# Side-chain replacements in a minibinder against ribonuclease VapC

The starting design was a 68-residue minibinder that laid three β-strands against a mostly helical surface of its target, ribonuclease VapC from Alphaproteobacteria. All structures and binding effects described here were computed, and none was measured.

Target sequence: MTTVVLDASAVLAVLLQEPGAERAHACLSGALCTTVNLAEILAACADKGLSLTVPDALMTGHSVRYVDFDKDLALTAALLRPATRHKGLSLGDRACLALAIREGATAITTDRAWADLDVGCHIEVIR

Starting binder sequence: MRRYRARFMAPYLEGGTRVFLFFLVNLDDPDDRRWVLVEVDAAEVDTPEDAAEVYARENGVDVELDLN

Structure prediction before any mutation:
């Protein structure tokens, strides 16, 4: 069983019960999530009027580990711009990929734009 | 009486309070769907089944816990 890194879209699929929710939920146990992606998740929940205790309970209840976005991740995310710019990946998307590369982990996303990326980590598109 | 299918989504312990996170869908109205946090005294309730029964009793609803 390999380590996974959660893109914000994967966690939001669970929280909003969108396509991919079941696979995303199955991936939560022991997964990694950058604090950039956490900020995105919490902001989206706030915009929807969802109590922020819900994402906290979901993530903490599955022992998701938050990883601070440090200088090394920032560098890797910046270096991902040439390979990802044409797909429009955000800073948060590149933060997720950067962590997956660093950890030798699989990045989990609902965004099909990631499917063809050759960026140095495995990617699973769950939608 | 409203009838919900509940899926147990996560356990969560906060101090002496045990929290069970469910996602509920009304069996007769799929637009009536929501997240529910059931907070219970950890000394009194320690299973999602019992927490769902607490929620059902307190809210006057029927809850069927989804095992799959």
């Amino acid at each position: 069983m390999t380590t996974v890194v959660l893109d914000a879209s994967a966690v939001l699929a669970v929280l909003l019960q969108e396509p991919g929710a079941e696979r995303a939920h199955a991936c939560l146990s022991g997964a990694l999530c950058t604090t950039v992606n956490l900020a995105e998740i919490l902001a989206a929940c706030a915009d929807k009027g969802l109590s922020l205790t819900v994402p906290d309970a979901l993530m903490t209840g599955h022992s998701v580990r938050y990883v601070d976005f440090d200088k090394d991740l920032a560098l890797t995310a910046a270096l991902l711009r040439p390979a990802t710019r044409h797909k429009g990946l955000s800073l948060g998307d590149r933060a997720c990929l950067a962590l997956a590369i660093r950890e030798g982990a699989t990045a989990i996303t609902t965004d099909r734009a990631w499917a063809d990326l050759d960026v140095g980590c495995h990617i699973e598109v769950i939608r | 009486m409203r009838r919900y299918r509940a899926r147990f989504m996560a356990p969560y312990l906060e101090g002496g309070t045990r929290v069970f996170l469910f996602f509920l869908v009304n069996l007769d109205d799929p637009d009536d769907r929501r997240w529910v946090l059931v907070e219970v005294d950890a000394a009194e309730v320690d299973t999602p089944e019992d927490a769902a029964e607490v929620y059902a009793r307190e809210n006057g609803v029927d809850v069927e816990l989804d095992l799959n």

On the binder's first strand, Met9 formed backbone hydrogen bonds with target His25 and His62 and rested against His25. Binder Ala10 met target Leu58, binder Pro11 met target Gly61, and binder Tyr12 lay over target Ala57 and Thr60 while hydrogen-bonding to Asp56. On the second strand, Leu21 covered target Ala57 and Leu58, and Phe23 contacted target Gln17. On the third, Trp35 hydrogen-bonded to the backbone of target Leu15 and sat among target Val14, Leu15, Leu50 and Val54, while binder Leu37 touched target Thr53.

## Variant 1: p.Met9Leu

For p.Met9Leu, the model expected binding to fall sharply relative to the starting design. The variant could not be placed reliably on the target, so the fate of the hydrogen bonds to target His25 and His62 was unknown. Leucine has the same backbone groups as methionine, and the contacts did not explain the loss. The starting design remained the current lead.

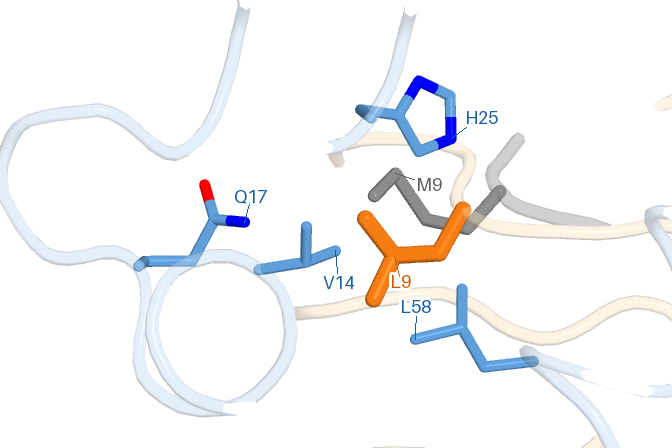
Binder p.Met9Leu, with the old side chain in gray, the new one in orange, and target Val14, Gln17, His25 and Leu58 in blue. Only one of the repeated predictions is pictured each time, with dashes for its possible hydrogen bonds; the discussion ignores those that don't recur across predictions.

## Variant 2: p.Pro11Ser and p.Trp35Val

Within the binder, p.Pro11Ser and p.Trp35Val together greatly decreased predicted affinity. Of tryptophan's contacts, Val35 kept only target Val54, and its small, nonpolar side chain could not hydrogen-bond to target Leu15. Binder Ser11 only grazed target Gly61, which binder Tyr12 now contacted, and binder Met9 shifted its packing from target His25 to Val14 and Leu15. The losses at position 35 were a plausible cause, although neither replacement was isolated. Both were discarded.

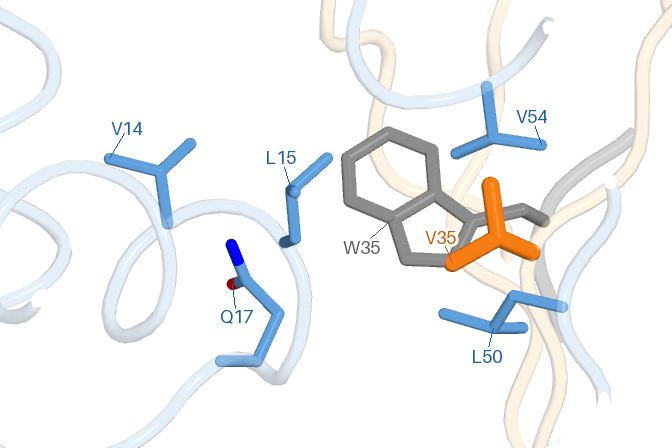
Binder p.Trp35Val with target Val14, Leu15, Leu50 and Val54.

## Variant 3: p.Phe8Tyr, p.Met9Leu and p.Pro11Asn

Here p.Phe8Tyr, p.Met9Leu and p.Pro11Asn were examined. Predicted binding was enhanced by them. Binder Tyr8 brushed target His25, whereas phenylalanine had made no lasting contact, and binder Leu9 reproduced methionine's interactions with target His25 and His62. Binder Asn11 scarcely reached target Gly61, and Trp35 lost its contact with target Val14.

These small shifts did not account for the gain. Leucine at position 9 had fared badly alone, so its effect apparently depended on its neighbors. All three replacements entered the current lead.

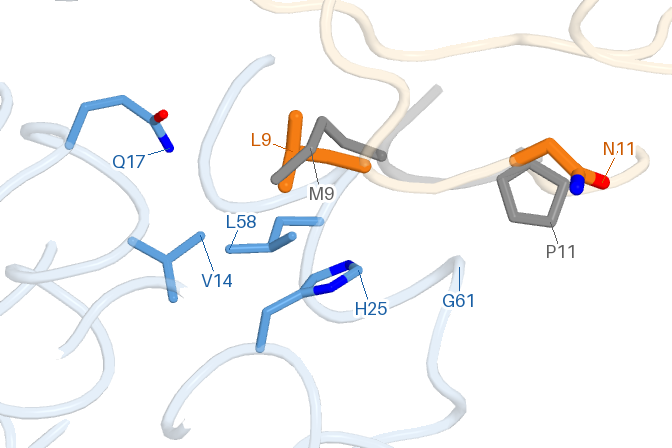
Binder p.Met9Leu and p.Pro11Asn with target Val14, Gln17, His25, Leu58 and Gly61.

## Variant 4: p.Trp35His

For p.Trp35His, the model expected binding to rise. Histidine preserved the hydrogen bond to the target Leu15 backbone and the contacts with target Leu50 and Val54, but no longer packed against Leu15. Elsewhere, binder Arg7 settled against target Gln17, and binder Leu9 stopped packing against target His25 while keeping its backbone bonds.

Like tryptophan, histidine carries a ring NH that can donate to a backbone carbonyl. The smaller ring may have supplied that bond while fitting the site more easily. This variant became the current lead.

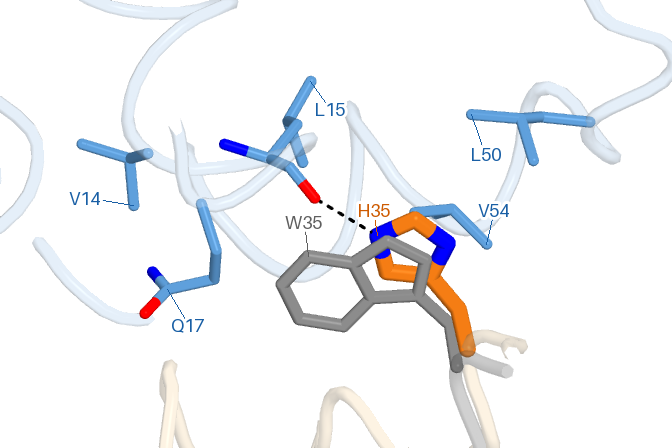
Binder p.Trp35His with target Val14, Leu15, Leu50 and Val54.

## Variant 5: p.Arg7Gln and p.Leu9Pro

The combination of p.Arg7Gln and p.Leu9Pro severely decreased the binder's computed affinity. In the current lead, Arg7 touched target Gln17 and Leu9 bonded to target His25 and His62; the variant gave no dependable arrangement for comparison. Proline lacks a backbone NH and tends to distort strands, making it the likelier culprit, though it was not tested alone. Neither replacement was kept.

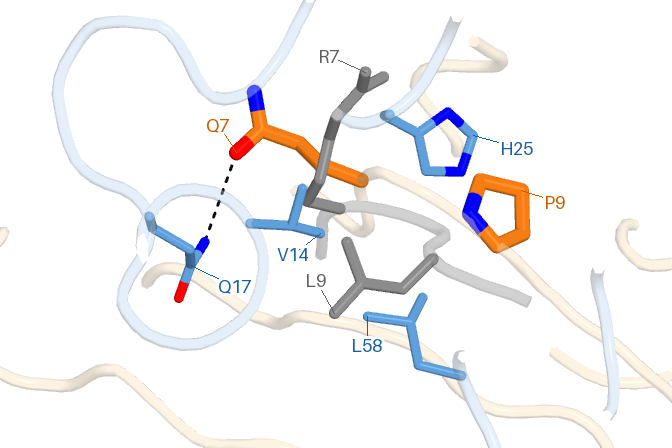
Binder p.Leu9Pro and p.Arg7Gln with target Val14, Gln17, His25 and Leu58.

## Variant 6: p.Arg7Thr, p.Asp41Pro and p.Leu67Pro

Here p.Arg7Thr, p.Asp41Pro and p.Leu67Pro were examined. Modelled binding was essentially unaffected. Threonine took over arginine's contact with target Gln17. Binder positions 41, in the third strand, and 67, in the terminal loop, had no stable target contact before or after, which may explain why prolines were tolerated there. The current lead was unchanged.

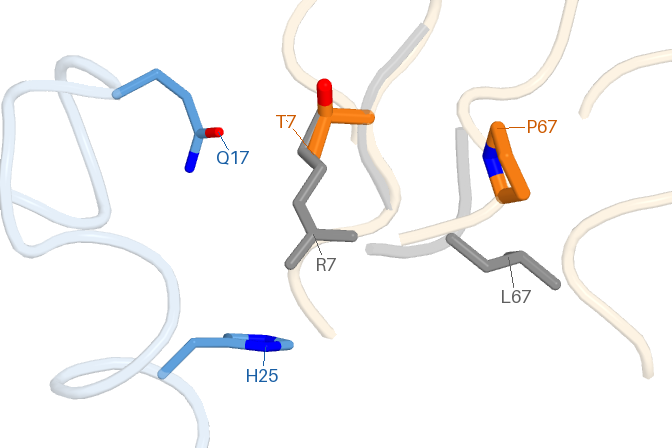
Binder p.Arg7Thr and p.Leu67Pro with target Gln17 and His25.

## Variant 7: p.Leu21Lys, p.Phe23Lys and p.His35Phe

For p.Leu21Lys, p.Phe23Lys and p.His35Phe, the model expected binding to fall steeply, and it found no trustworthy placement. In the current lead, Leu21 lay against target Val54, Ala57 and Leu58, and Phe23 against target Gln17. Lysine at position 21 would bring charge onto a nonpolar patch, while phenylalanine could not supply histidine's hydrogen bond to target Leu15. Any of the three replacements could have contributed, and all were dropped.

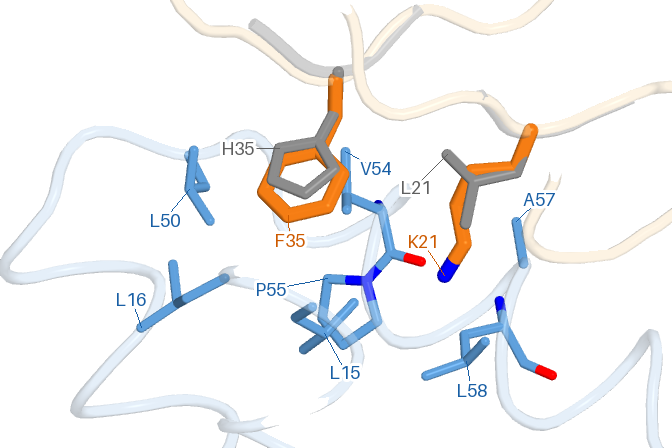
Binder p.His35Phe and p.Leu21Lys, overlaid on the earlier design's pose, with target Leu15, Leu50, Val54, Ala57 and Leu58.

## Variant 8: p.Arg7Thr, p.Glu39Phe and p.Asp50Gly

Within the binder, p.Arg7Thr, p.Glu39Phe and p.Asp50Gly did not appreciably alter predicted affinity. Thr7 again maintained the contact with target Gln17. Binder positions 39, in the third strand, and 50, in the helix, stayed outside the interface, so the added aromatic ring found no target partner. The current lead was retained.

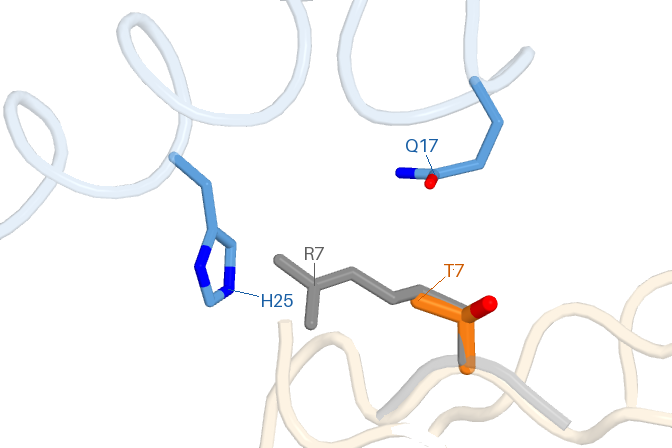
Binder p.Arg7Thr with target Gln17 and His25.

## Variant 9: p.Asp41Pro

Here p.Asp41Pro was examined alone. Computed binding was largely unaffected by it. Neither aspartate nor proline engaged the target consistently, in keeping with the neutral result of variant 6. The replacement was not carried forward.

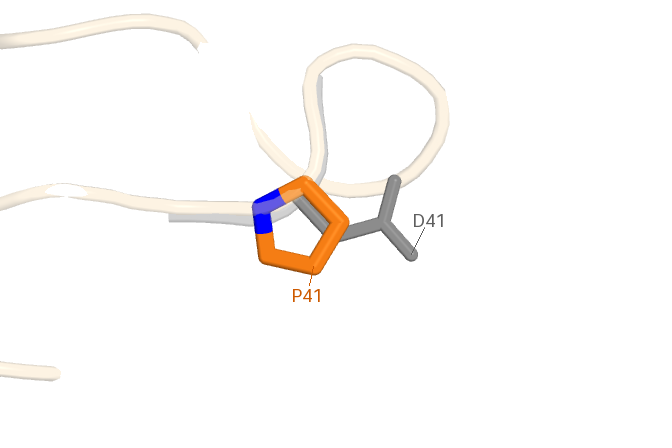
Binder p.Asp41Pro, with no target residue near enough to be drawn.

## Variant 10: p.Arg7Thr

For p.Arg7Thr alone, the model expected binding to hold about level. Both side chains rested against target Gln17, suggesting that this contact needed neither arginine's length nor its positive charge. The current lead kept Arg7.

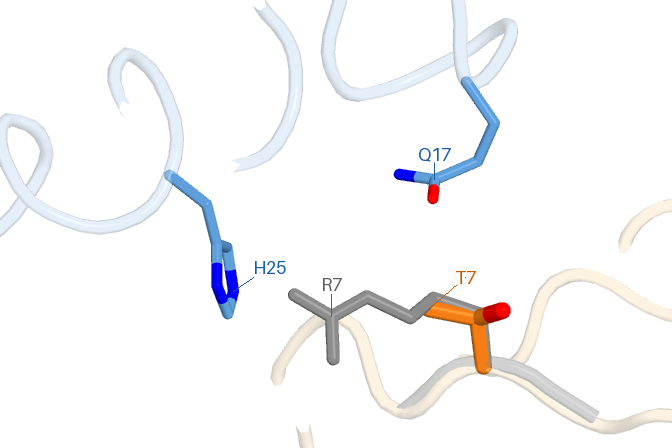
Binder p.Arg7Thr with target Gln17 and His25.

## Variant 11: p.Arg7Thr and p.Asn68Gln

Pairing p.Arg7Thr with p.Asn68Gln increased the binder's predicted affinity. At the binder's C-terminus, Asn68 had only skimmed target Glu22, whereas Gln68 packed against it and hydrogen-bonded to target Gln17. Binder Thr7 also touched that glutamine, as arginine had.

Because p.Arg7Thr alone had been neutral, the comparison pointed to p.Asn68Gln. Its extra methylene group probably gave the amide the reach it needed. Both replacements entered the current lead.

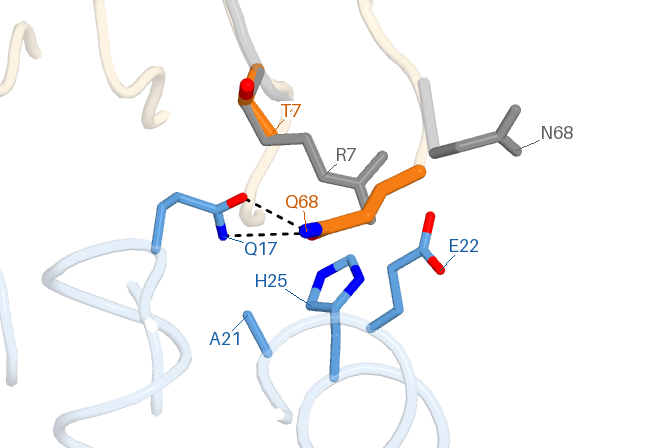
Binder p.Asn68Gln and p.Arg7Thr with target Gln17, Ala21, Glu22 and His25.

## Variant 12: p.Thr7Val and p.Glu39Tyr

Here p.Thr7Val and p.Glu39Tyr were examined. Predicted binding was practically unaffected. Valine, similar to threonine in shape, kept the contact with target Gln17, which implied that the hydroxyl was dispensable. Binder position 39 again found no regular partner on the target. Neither replacement was adopted.

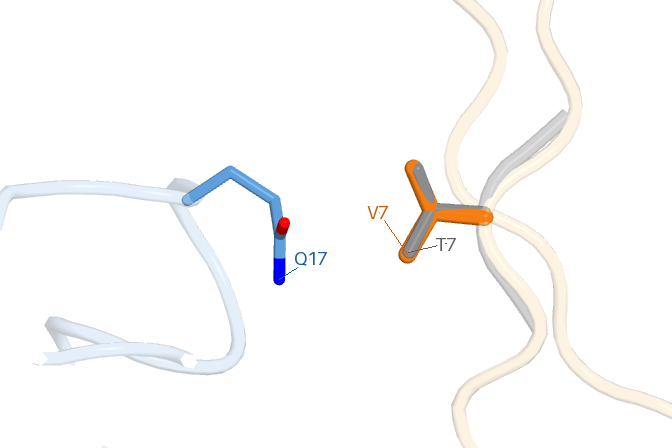
Binder p.Thr7Val with target Gln17.

## Variant 13: p.Asn11Gln, p.Leu21Ile and p.Gln68Arg

For p.Asn11Gln, p.Leu21Ile and p.Gln68Arg, the model expected binding to fall by a wide margin. Binder Arg68 lost the hydrogen bond to target Gln17 and hardly met target Glu22, despite their opposite charges. Binder Ile21, which branches closer to the backbone than leucine, kept target Ala57 but lost Leu58. Binder position 11 remained in marginal contact with target Gly61.

Elsewhere, binder Phe23 gained target Leu16, and binder His35 exchanged packing against target Leu50 for Leu15. The losses at positions 21 and 68 were both plausible causes but could not be separated. The current lead stood.

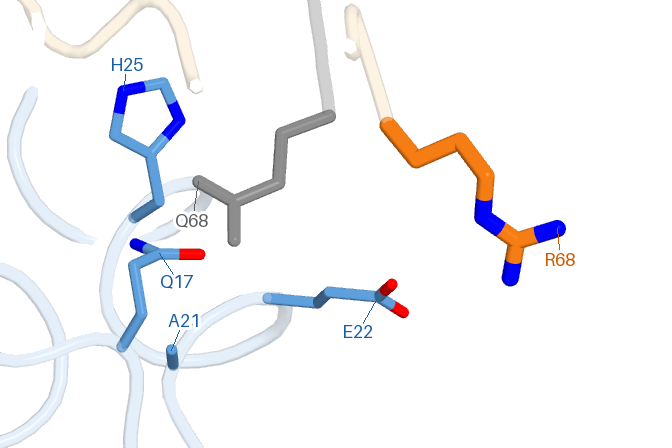
Binder p.Gln68Arg with target Gln17, Ala21, Glu22 and His25.

## Variant 14: p.Thr7Ser and p.His35Met

Within the binder, p.Thr7Ser and p.His35Met decreased modelled affinity. Met35 nestled against target Leu15, Leu50 and Val54 but lacked histidine's hydrogen bond. Binder Ser7 lost hold of target Gln17, and binder Gln68 lost both of its interactions, although binder Leu37 gained a contact with target Thr53. The added nonpolar packing apparently did not offset these losses, which could not be assigned to either replacement alone. Both were discarded.

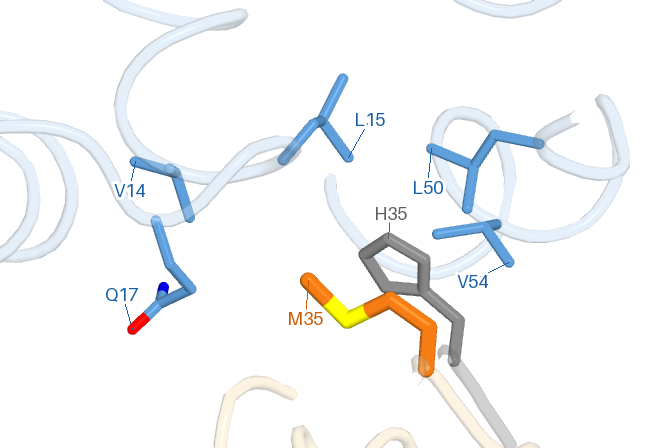
Binder p.His35Met with target Val14, Leu15, Leu50 and Val54.

## Variant 15: p.Gln68Tyr

Here p.Gln68Tyr was examined. Predicted binding stayed about the same. Tyrosine preserved the hydrogen bond to target Gln17 and the contact with target Glu22, and added packing against target Gln17 and His25. The broader footprint brought no clear benefit, suggesting that the shared interactions mattered more. Gln68 stayed in the current lead.

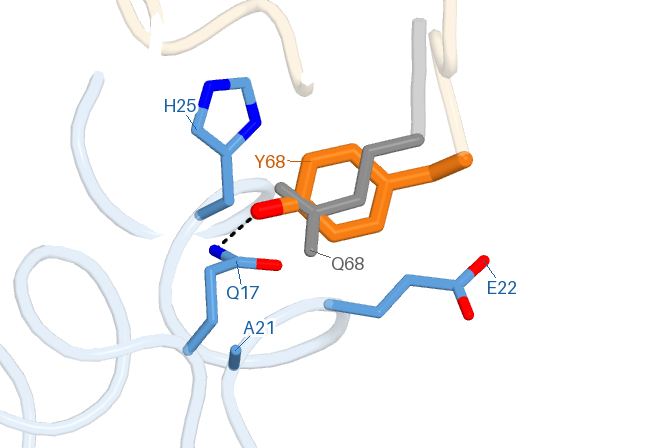
Binder p.Gln68Tyr with target Gln17, Ala21, Glu22 and His25.

## Variant 16: p.Arg34Glu

For p.Arg34Glu, the model expected binding to hold roughly steady. Neither residue made a persistent target contact. Adjacent side chains in a strand generally point in opposite directions, so this charge reversal probably faced away from the surface engaged by binder His35. It was not retained.

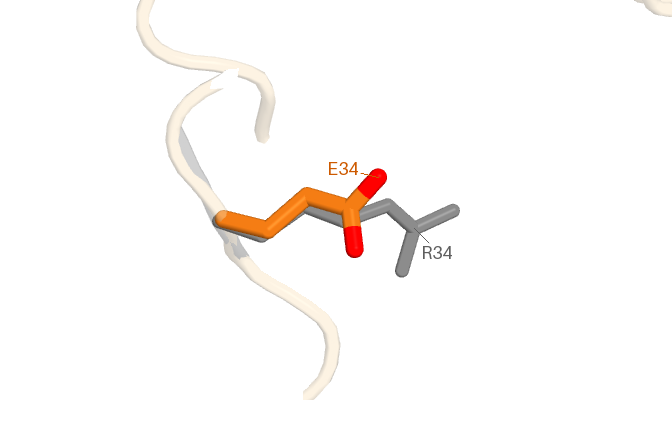
Binder p.Arg34Glu, with no target residue near enough to be drawn.

## Final design

Variant 11 was the best design overall, carrying p.Arg7Thr, p.Phe8Tyr, p.Met9Leu, p.Pro11Asn, p.Trp35His and p.Asn68Gln. Its predicted binding was far better than that of the starting design, and its interface was modelled with confidence.

Final binder sequence: MRRYRATYLANYLEGGTRVFLFFLVNLDDPDDRRHVLVEVDAAEVDTPEDAAEVYARENGVDVELDLQ

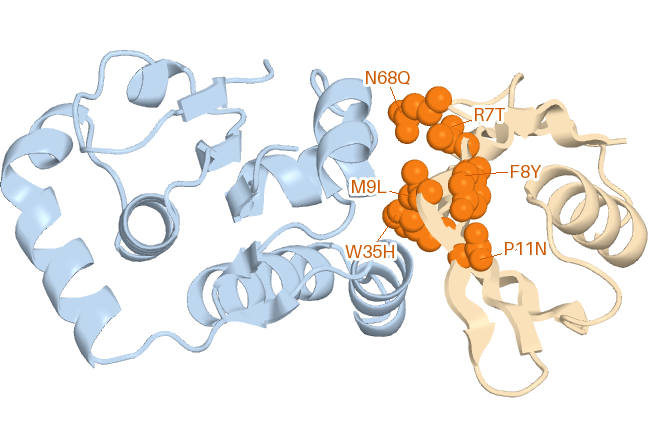
The whole final complex, with the target in pale blue, the binder in pale orange and side chains that differ from the start as orange spheres.

## What the predictions favored

At binder position 35, the predictions favored a compact ring able to hydrogen-bond to the target Leu15 backbone while touching target Leu50 and Val54; histidine outperformed tryptophan. At position 68, they favored a side chain that could bond to target Gln17 and lie against target Glu22, as glutamine and tyrosine did. Position 9 bonded through its backbone to target His25 and His62, with leucine favored only alongside binder Tyr8 and Asn11.

Binder Ala10, Tyr12 and Leu21 provided largely nonpolar cover for target Ala57, Leu58 and Thr60. Binder Phe23 and position 7 met target Gln17, with arginine, threonine and valine serving comparably at 7. Replacements at binder positions 34, 39, 41, 50 and 67 made little difference.

The predictions argued against proline at binder position 9, lysines at 21 and 23, isoleucine at 21, arginine at 68, serine at 7, and side chains without a hydrogen-bond donor at 35. Each of these cautions came from combined replacements, so the individual effects remained uncertain.